The starting design is a 118-residue nanobody modelled against a DUF2314 domain-containing protein from Sphingomonadales.

Target sequence: MHAAIVAAKRSLPVFFGHATSPGPGESNFIVKYDVVPEDKTEFVWAEVISHRGDVTIARILNTPADRRFKLGDQVTIRDAQIIDWGYFRDGKMQGGTTMRVLIGRMELAEARKMLNRLGW

Starting nanobody: QVQLQESGGGLVQAGGSLRLSCAASAALDFRYITGWYRQAPGKERAAAAAANSGGITDAADSVKGRFTISRDNAKNTVYLQMNSLKPEDTAVYYCAALDILEEVTTYWGQGTQVTVSS

This is the structural model for those sequences.
Amino acid sequence: MHAAIVAAKRSLPVFFGHATSPGPGESNFIVKYDVVPEDKTEFVWAEVISHRGDVTIARILNTPADRRFKLGDQVTIRDAQIIDWGYFRDGKMQGGTTMRVLIGRMELAEARKMLNRLGW
Amino acid sequence: QVQLQESGGGLVQAGGSLRLSCAASAALDFRYITGWYRQAPGKERAAAAAANSGGITDAADSVKGRFTISRDNAKNTVYLQMNSLKPEDTAVYYCAALDILEEVTTYWGQGTQVTVSS
Repeated sequence: MHAAIVAAKRSLPVFFGHATSPGPGESNFIVKYDVVPEDKTEFVWAEVISHRGDVTIARILNTPADRRFKLGDQVTIRDAQIIDWGYFRDGKMQGGTTMRVLIGRMELAEARKMLNRLGW
Repeated sequence: QVQLQESGGGLVQAGGSLRLSCAASAALDFRYITGWYRQAPGKERAAAAAANSGGITDAADSVKGRFTISRDNAKNTVYLQMNSLKPEDTAVYYCAALDILEEVTTYWGQGTQVTVSS
């Protein structure tokens, strides 16, 4: 997991290159971020609306446990809060390194193969 | 939370066809892998077919070429077309939606019985 976070943070400029200037068939640009950096108790996914400098405007995709936020909220995210990213190209997910670690821990090989074939 | 409701199960003769439907209570957006699982008597629940939101599909080797999963995004409905049915396809069939962004959480339907007679 830690190596996946490091890889995602290191490649974040590449992700924002795609998110701000999408290529053909590219969609659904998402980031996983630390909801309250002071506490670091929770990470959620949000879909990128815009990015400029080190600031991302995004819409929350998970129901957060922190009651200050809810599913669908528009939020401001700094690059330092981001621990993973992903987007879809022709139905297949690009990036998502922390998510791929979770999928790789699945015990059923046939289920893992099916998810890989579906772009995960 | 997504609620799933199956329909279309029943009794069919070997070599016949059935189409199962699964209605979802909410839009199945890009984060969902949708699928059909089955559980025969005395066996564990196993994946039969799955699809992503982009139309890419896969199926278990035992049903490949015979079962086709499809999805109608306008109706929030997933289908399983089952052709060339065999007695060994007899099982309870479950619709499933896997939310990849919620730590791979799976939502299940109630199941529908498919019985294939000789």

Every structure here is a model, and every effect on binding is calculated rather than measured. Residues are numbered sequentially along each chain, without an antibody numbering scheme.

In CDR1, the binder's F30 lies against target N28, I30, L61 and F88, while its R31 hydrogen-bonds to the backbone of target L61 and its I33 meets target L115, L118 and W120. CDR2 and the neighbouring framework cover the helical stretch from target M114 to L118 and reach target G91 and K92. In CDR3, the binder's I100 rests on target M99 and W120, and its L101 and E102 hydrogen-bond to target N62.

The first variant, G54E+L101F, is a poorer predicted binder than the starting design. Position 54 in CDR2 only grazes target G91, with either residue. The binder's L101 sits against target I30, W45 and L61 and bonds to target N62 through its backbone. Phenylalanine keeps all this and also reaches target M99 and W120, though the binder's A50 and I56 lose contacts. The ring may shift the fit, but the two swaps cannot be separated here.

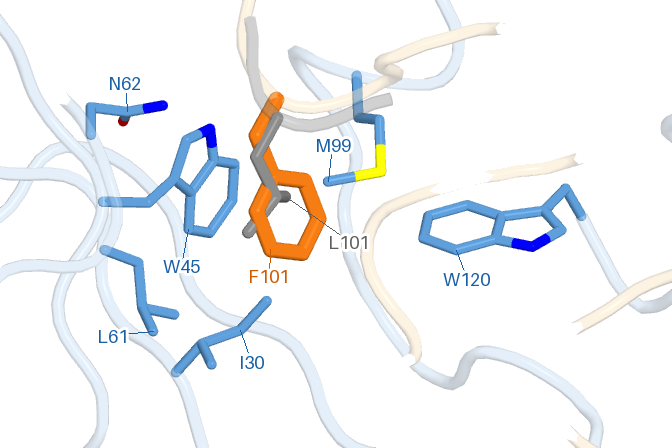
L101F among target I30, W45, L61, N62, M99 and W120, with the old side chain gray, the new one orange and target residues blue. In every panel, a dashed line is a polar contact in that particular model; some don't hold up in repeat predictions, and the text doesn't count them.

F30N+D58V is predicted to be strongly deleterious. The model cannot place this variant with confidence, so only the old contacts offer clues. Asparagine puts a small polar group where a ring met target I30, L61 and F88, and valine removes a CDR2 charge beside target M114, R117 and L118. Either could be responsible.

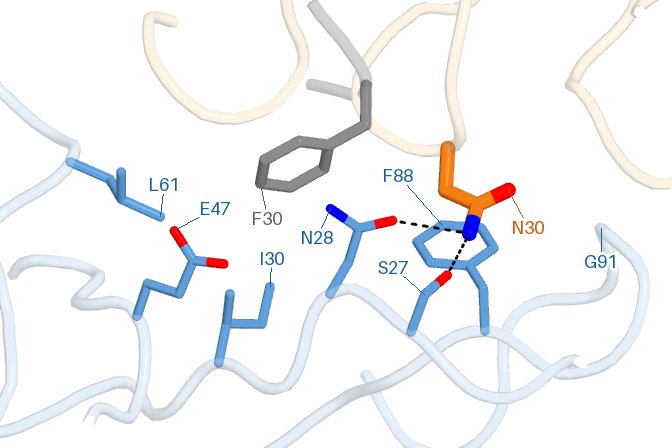
F30N near target N28, I30, L61 and F88.

R31N+L101A also gives a much poorer predicted binder, with no reliable binding mode. Both swaps shorten side chains near target L61. Asparagine may not reach the backbone that R31 bonds to, and alanine offers little to the hydrophobic surface around target I30 and W45.

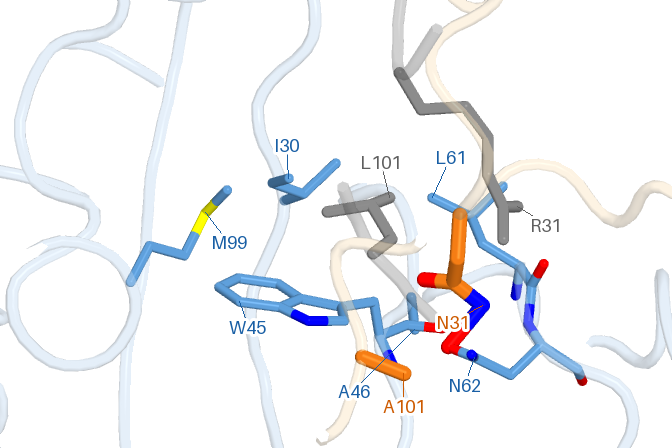
L101A and R31N, with target I30, W45, L61 and N62.

The single swap L101R is predicted to be strongly deleterious. No dependable complex emerges. Leucine's side chain lies against target I30, W45 and L61, and the likely problem is that these residues cannot compensate a charged group for the water it would lose.

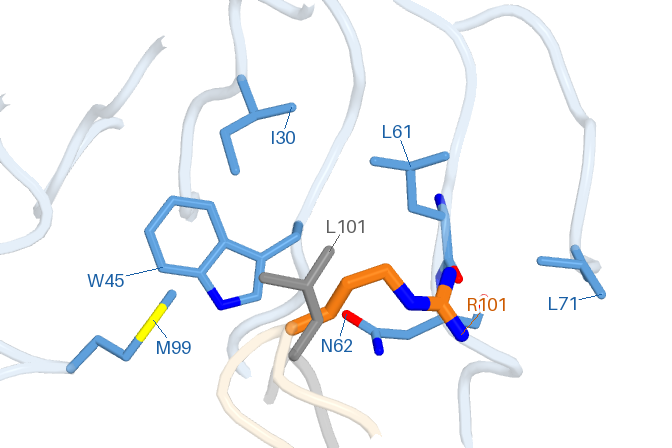
L101R laid onto the earlier design's pose, near target I30, W45, L61 and N62.

I100L is predicted to be beneficial and becomes the best design so far. Both isomers touch target M99 and W120. Elsewhere, the binder's V104 gains contact with target L102, while its I56 and E102 loosen slightly from target G91 and N62. Leucine branches farther from the backbone, which may let CDR3 settle more comfortably at no cost in hydrophobicity.

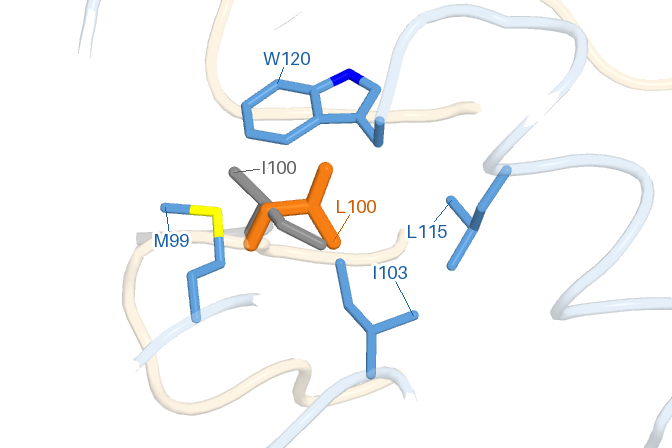
I100L beside target M99, I103, L115 and W120.

With N52S+E103Y, predicted binding falls sharply, and the model finds no convincing placement. The binder's N52 hydrogen-bonds to the backbone of target L118, which the shorter serine may not reach. Tyrosine replaces a flexible acid with a bulky ring next to target L102. The share of each swap is unknown.

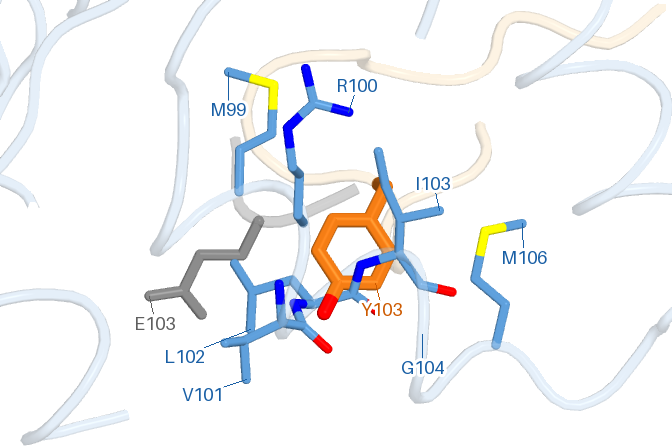
E103Y laid onto the earlier design's pose, near target M99, L102, I103 and M106.

V104M is predicted to be neutral, and valine stays. In CDR3, V104 touches target L102, I103 and M106. Methionine keeps the first two and exchanges target M106 for M99, with small gains and losses elsewhere. This patch seems to accept either nonpolar side chain.

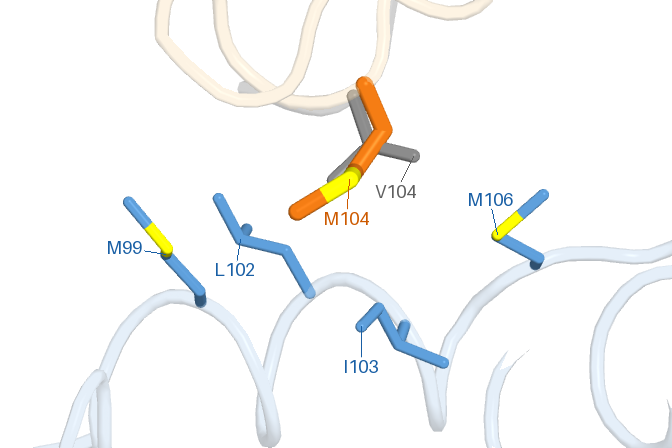
V104M against target M99, L102, I103 and M106.

F30I+L100Q makes a far poorer predicted binder than the best design so far. Its position on the target is uncertain. Isoleucine is hydrophobic but lacks the flat face that F30 presents to target N28, I30 and F88, and glutamine brings a polar amide to target M99 and W120. Both are plausible costs.

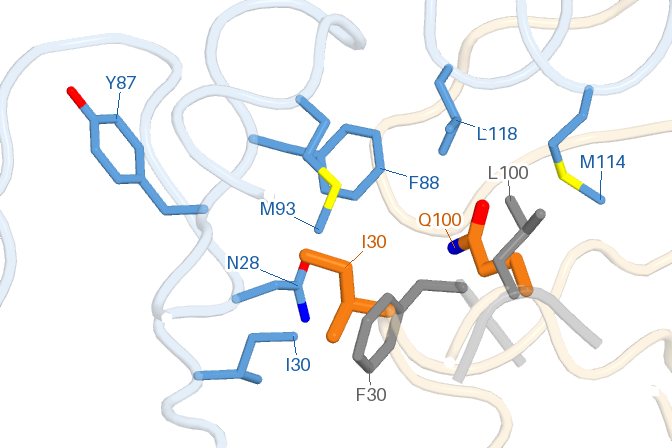
F30I and L100Q, with target N28, I30, F88, M114 and L118.

R31S+E102V is predicted to be highly deleterious, leaving no trustworthy model of the complex. The binder's R31 and E102 hydrogen-bond to neighbouring target loop residues, L61 and N62. Serine is much shorter than arginine and valine has no polar side-chain atoms, so the pair probably weakens the hold on this loop.

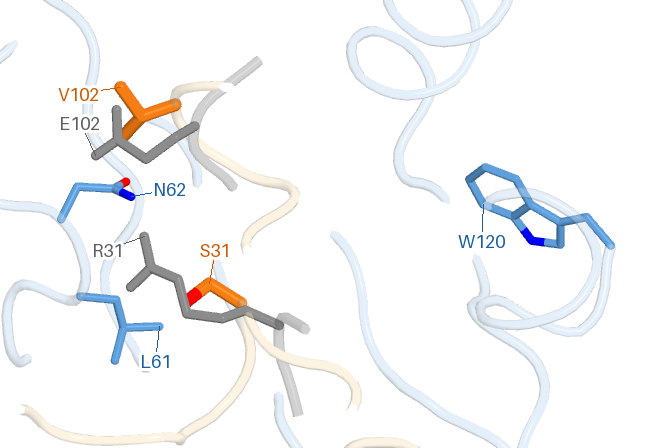
R31S and E102V, with target L61, N62 and W120.

For F30G+L100I, the prediction is again a much poorer binder that cannot be docked convincingly. Isoleucine at 100 was compatible with a modelled complex in the starting design, so suspicion falls mainly on glycine. It leaves no side chain to cover target I30 and F88, and it makes CDR1 more flexible.

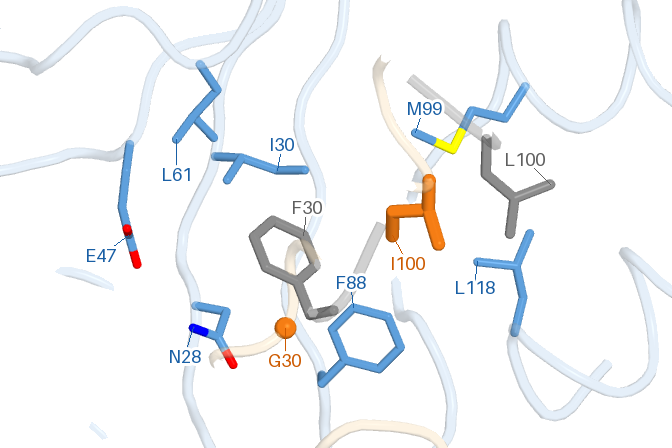
F30G and L100I, with target N28, I30, L61, F88 and M99.

F30W+D58V is a better predicted binder, and both swaps join I100L in the best design so far. Tryptophan keeps the contacts with target N28, I30 and F88 and extends to target L61, which phenylalanine no longer reached in the I100L design. Valine gives up a salt bridge to target R117 but lies against target M114, R117 and L118, largely nonpolar company. In the framework, the binder's Y37 now meets target L108 and A111, while its N52 loses the bond to target L118 in CDR2.

Credit cannot be divided from this variant alone. Since valine at 58 is tolerated here, however, asparagine becomes the likelier cause of the earlier F30N+D58V result.

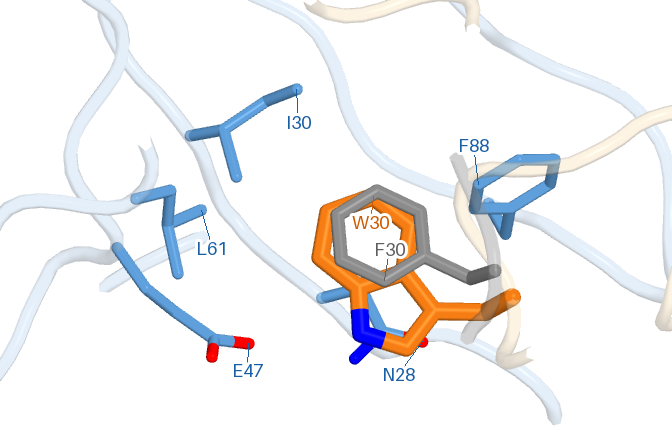
F30W against target N28, I30, E47, L61 and F88.

On its own in this background, L101F is predicted to be strongly deleterious. The backbone bond to target N62 and the contact with target W45 survive, but the ring leaves target L61 for I30 and M99. The binder's I56 also loses target G91 and K92, although other contacts form. As with G54E+L101F, reaching more target residues brings no benefit, perhaps because the ring disturbs the seating of the other loops.

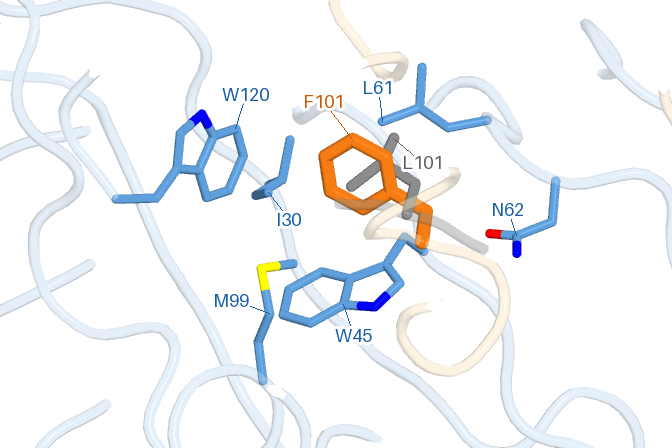
L101F among target I30, W45, L61, N62, M99 and W120.

R31I alone yields a much poorer predicted binder, with no well-defined complex. Isoleucine's side chain cannot donate a hydrogen bond to the backbone of target L61. This isolates position 31 and suggests that arginine's long reach and polar tip matter, even beside a hydrophobic target residue.

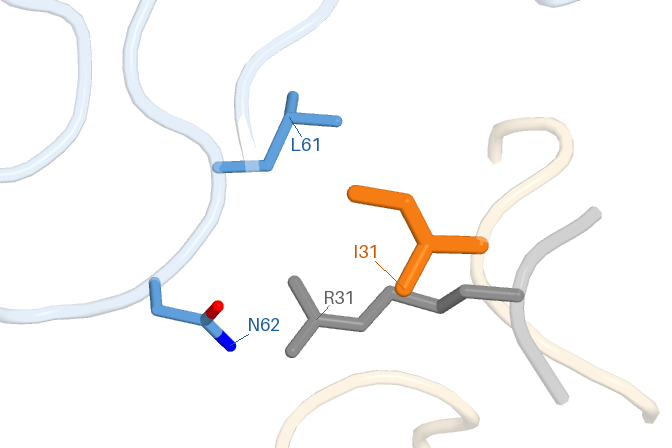
R31I near target L61 and N62.

W30D+R31M is predicted to be severely deleterious, and the model settles on no credible arrangement. Aspartate puts a small charged group where the indole covered target I30, L61 and F88. Methionine has much of arginine's length but none of its hydrogen-bond donors. Either change could undermine CDR1.

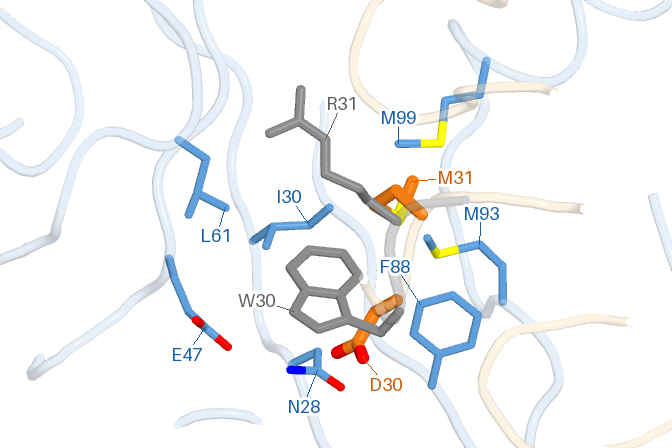
W30D and R31M laid onto the earlier design's pose, with target N28, I30, L61 and F88.

A59I+E102D is predicted to be beneficial, and the pair is carried into the best design so far. Position 59 in CDR2 bonds to target R117 through its backbone both before and after. The shorter aspartate at 102 loses glutamate's hydrogen bond and only brushes target N62. These contacts do not explain the gain, but they indicate that the bond from 102 is dispensable.

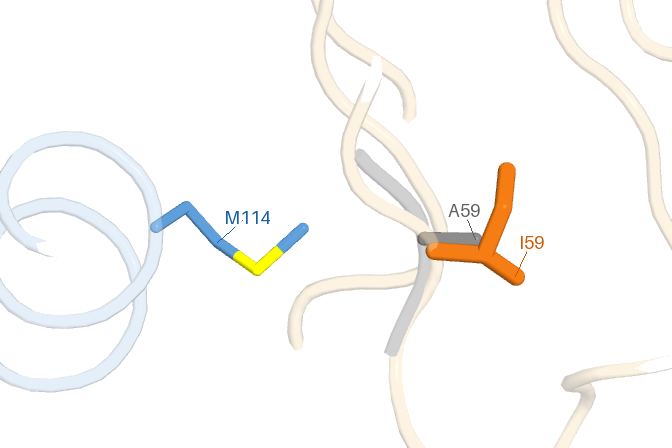
A59I near target M114.

L101Y+T106G is a far poorer predicted binder, for which no reliable placement is found. Tyrosine adds a ring and a hydroxyl where leucine meets target W45 and L61, a site that already disfavored phenylalanine. The binder's T106 has only a glancing contact with target M106, but glycine could loosen CDR3 and may contribute too.

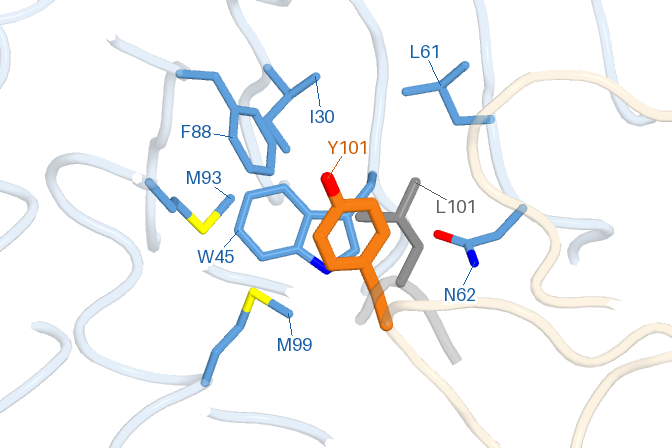
L101Y near target I30, W45, L61, N62 and M99.

Predicted binding also drops steeply with A50L+L100W. Leucine at 50 in CDR2 keeps target M114 and adds target L115, while tryptophan at 100 still touches target M99 and W120. The framework shifts, with the binder's A47 losing its backbone bond to target E110 and meeting target A111 instead. The added bulk may pry the surfaces out of register, though neither swap is tested alone.

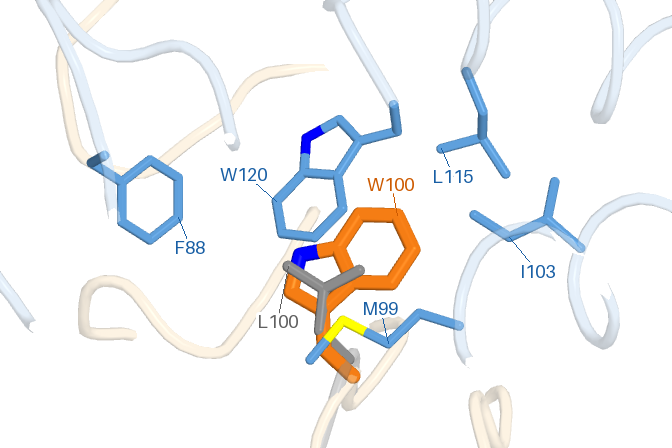
L100W among target F88, M99, I103, L115 and W120.

The reversion W30F is predicted to be strongly deleterious. Phenylalanine retains target N28, I30 and F88 but falls short of target L61, and the binder's V104 loses target M99. This single swap shows that tryptophan matters to the prediction in this background, probably because its larger ring spans the whole patch.

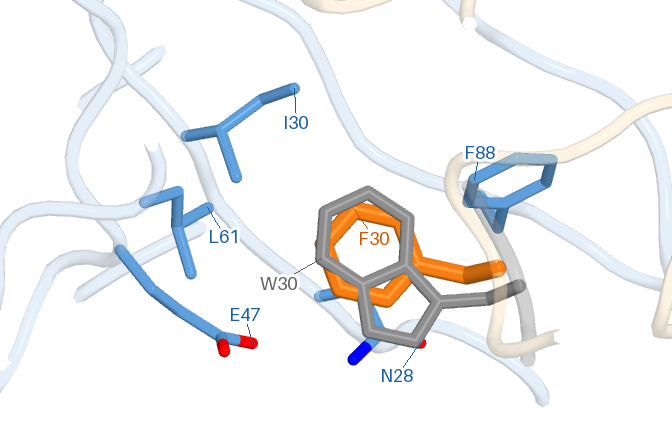
W30F against target N28, I30, E47, L61 and F88.

I56Y is a poorer predicted binder and is not kept. The binder's I56 links target G91 and K92 with target L118. Tyrosine keeps the first two and adds a hydrogen bond to the backbone of target D90, but loses target L118. A new polar bond apparently does not repay the lost hydrophobic contact.

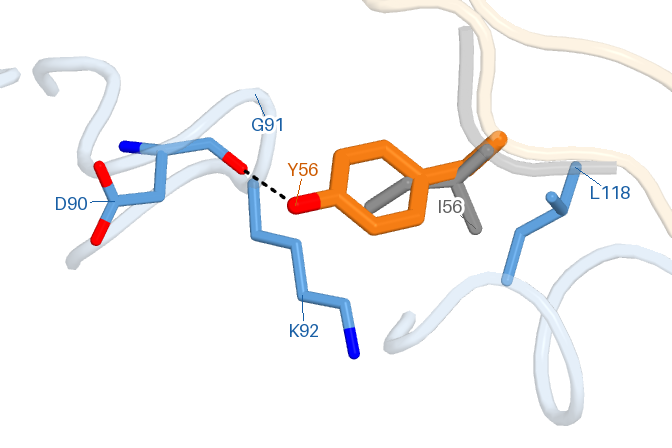
I56Y beside target D90, G91, K92 and L118.

The best design overall is F30W+D58V+A59I+I100L+E102D. It is a much better predicted binder than the start, and its interface is modelled with confidence.

Final nanobody: QVQLQESGGGLVQAGGSLRLSCAASAALDWRYITGWYRQAPGKERAAAAAANSGGITVIADSVKGRFTISRDNAKNTVYLQMNSLKPEDTAVYYCAALDLLDEVTTYWGQGTQVTVSS

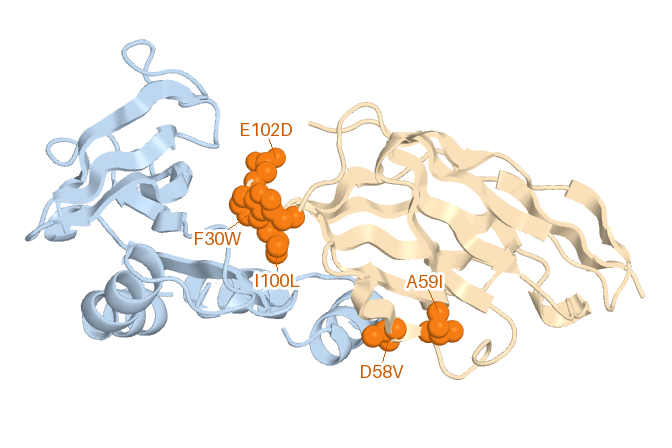
The final complex, with the target pale blue, the binder pale orange and the side chains that differ from the start as orange spheres.

The predictions favor a binder that covers this target's hydrophobic patches with closely fitting side chains and hydrogen-bonds to their edges. In CDR1, they favor tryptophan at 30, spanning target N28, I30, L61 and F88, and arginine at 31, reaching the backbone of target L61. In CDR3, they favor leucine at 100 against target M99 and W120, and leucine at 101 against target W45 and L61, with its backbone bonded to target N62. Position 104 accepts valine or methionine.

Along the target's helical surface, the best model uses compact nonpolar residues: alanines at 47 and 50 by target M114, isoleucine at 56 by target L118, and valine at 58 by both. The binder's E103 forms a salt bridge with target K32. Its I59 and D102 are favored only as a pair.

The predictions argue against small or polar residues at 30, loss of arginine at 31, and a ring or a positive charge at 101. With less certainty, they disfavor extra bulk at 50 and 100 together. An added contact or hydrogen bond is no guarantee of better predicted binding, especially when an existing hydrophobic contact is given up for it.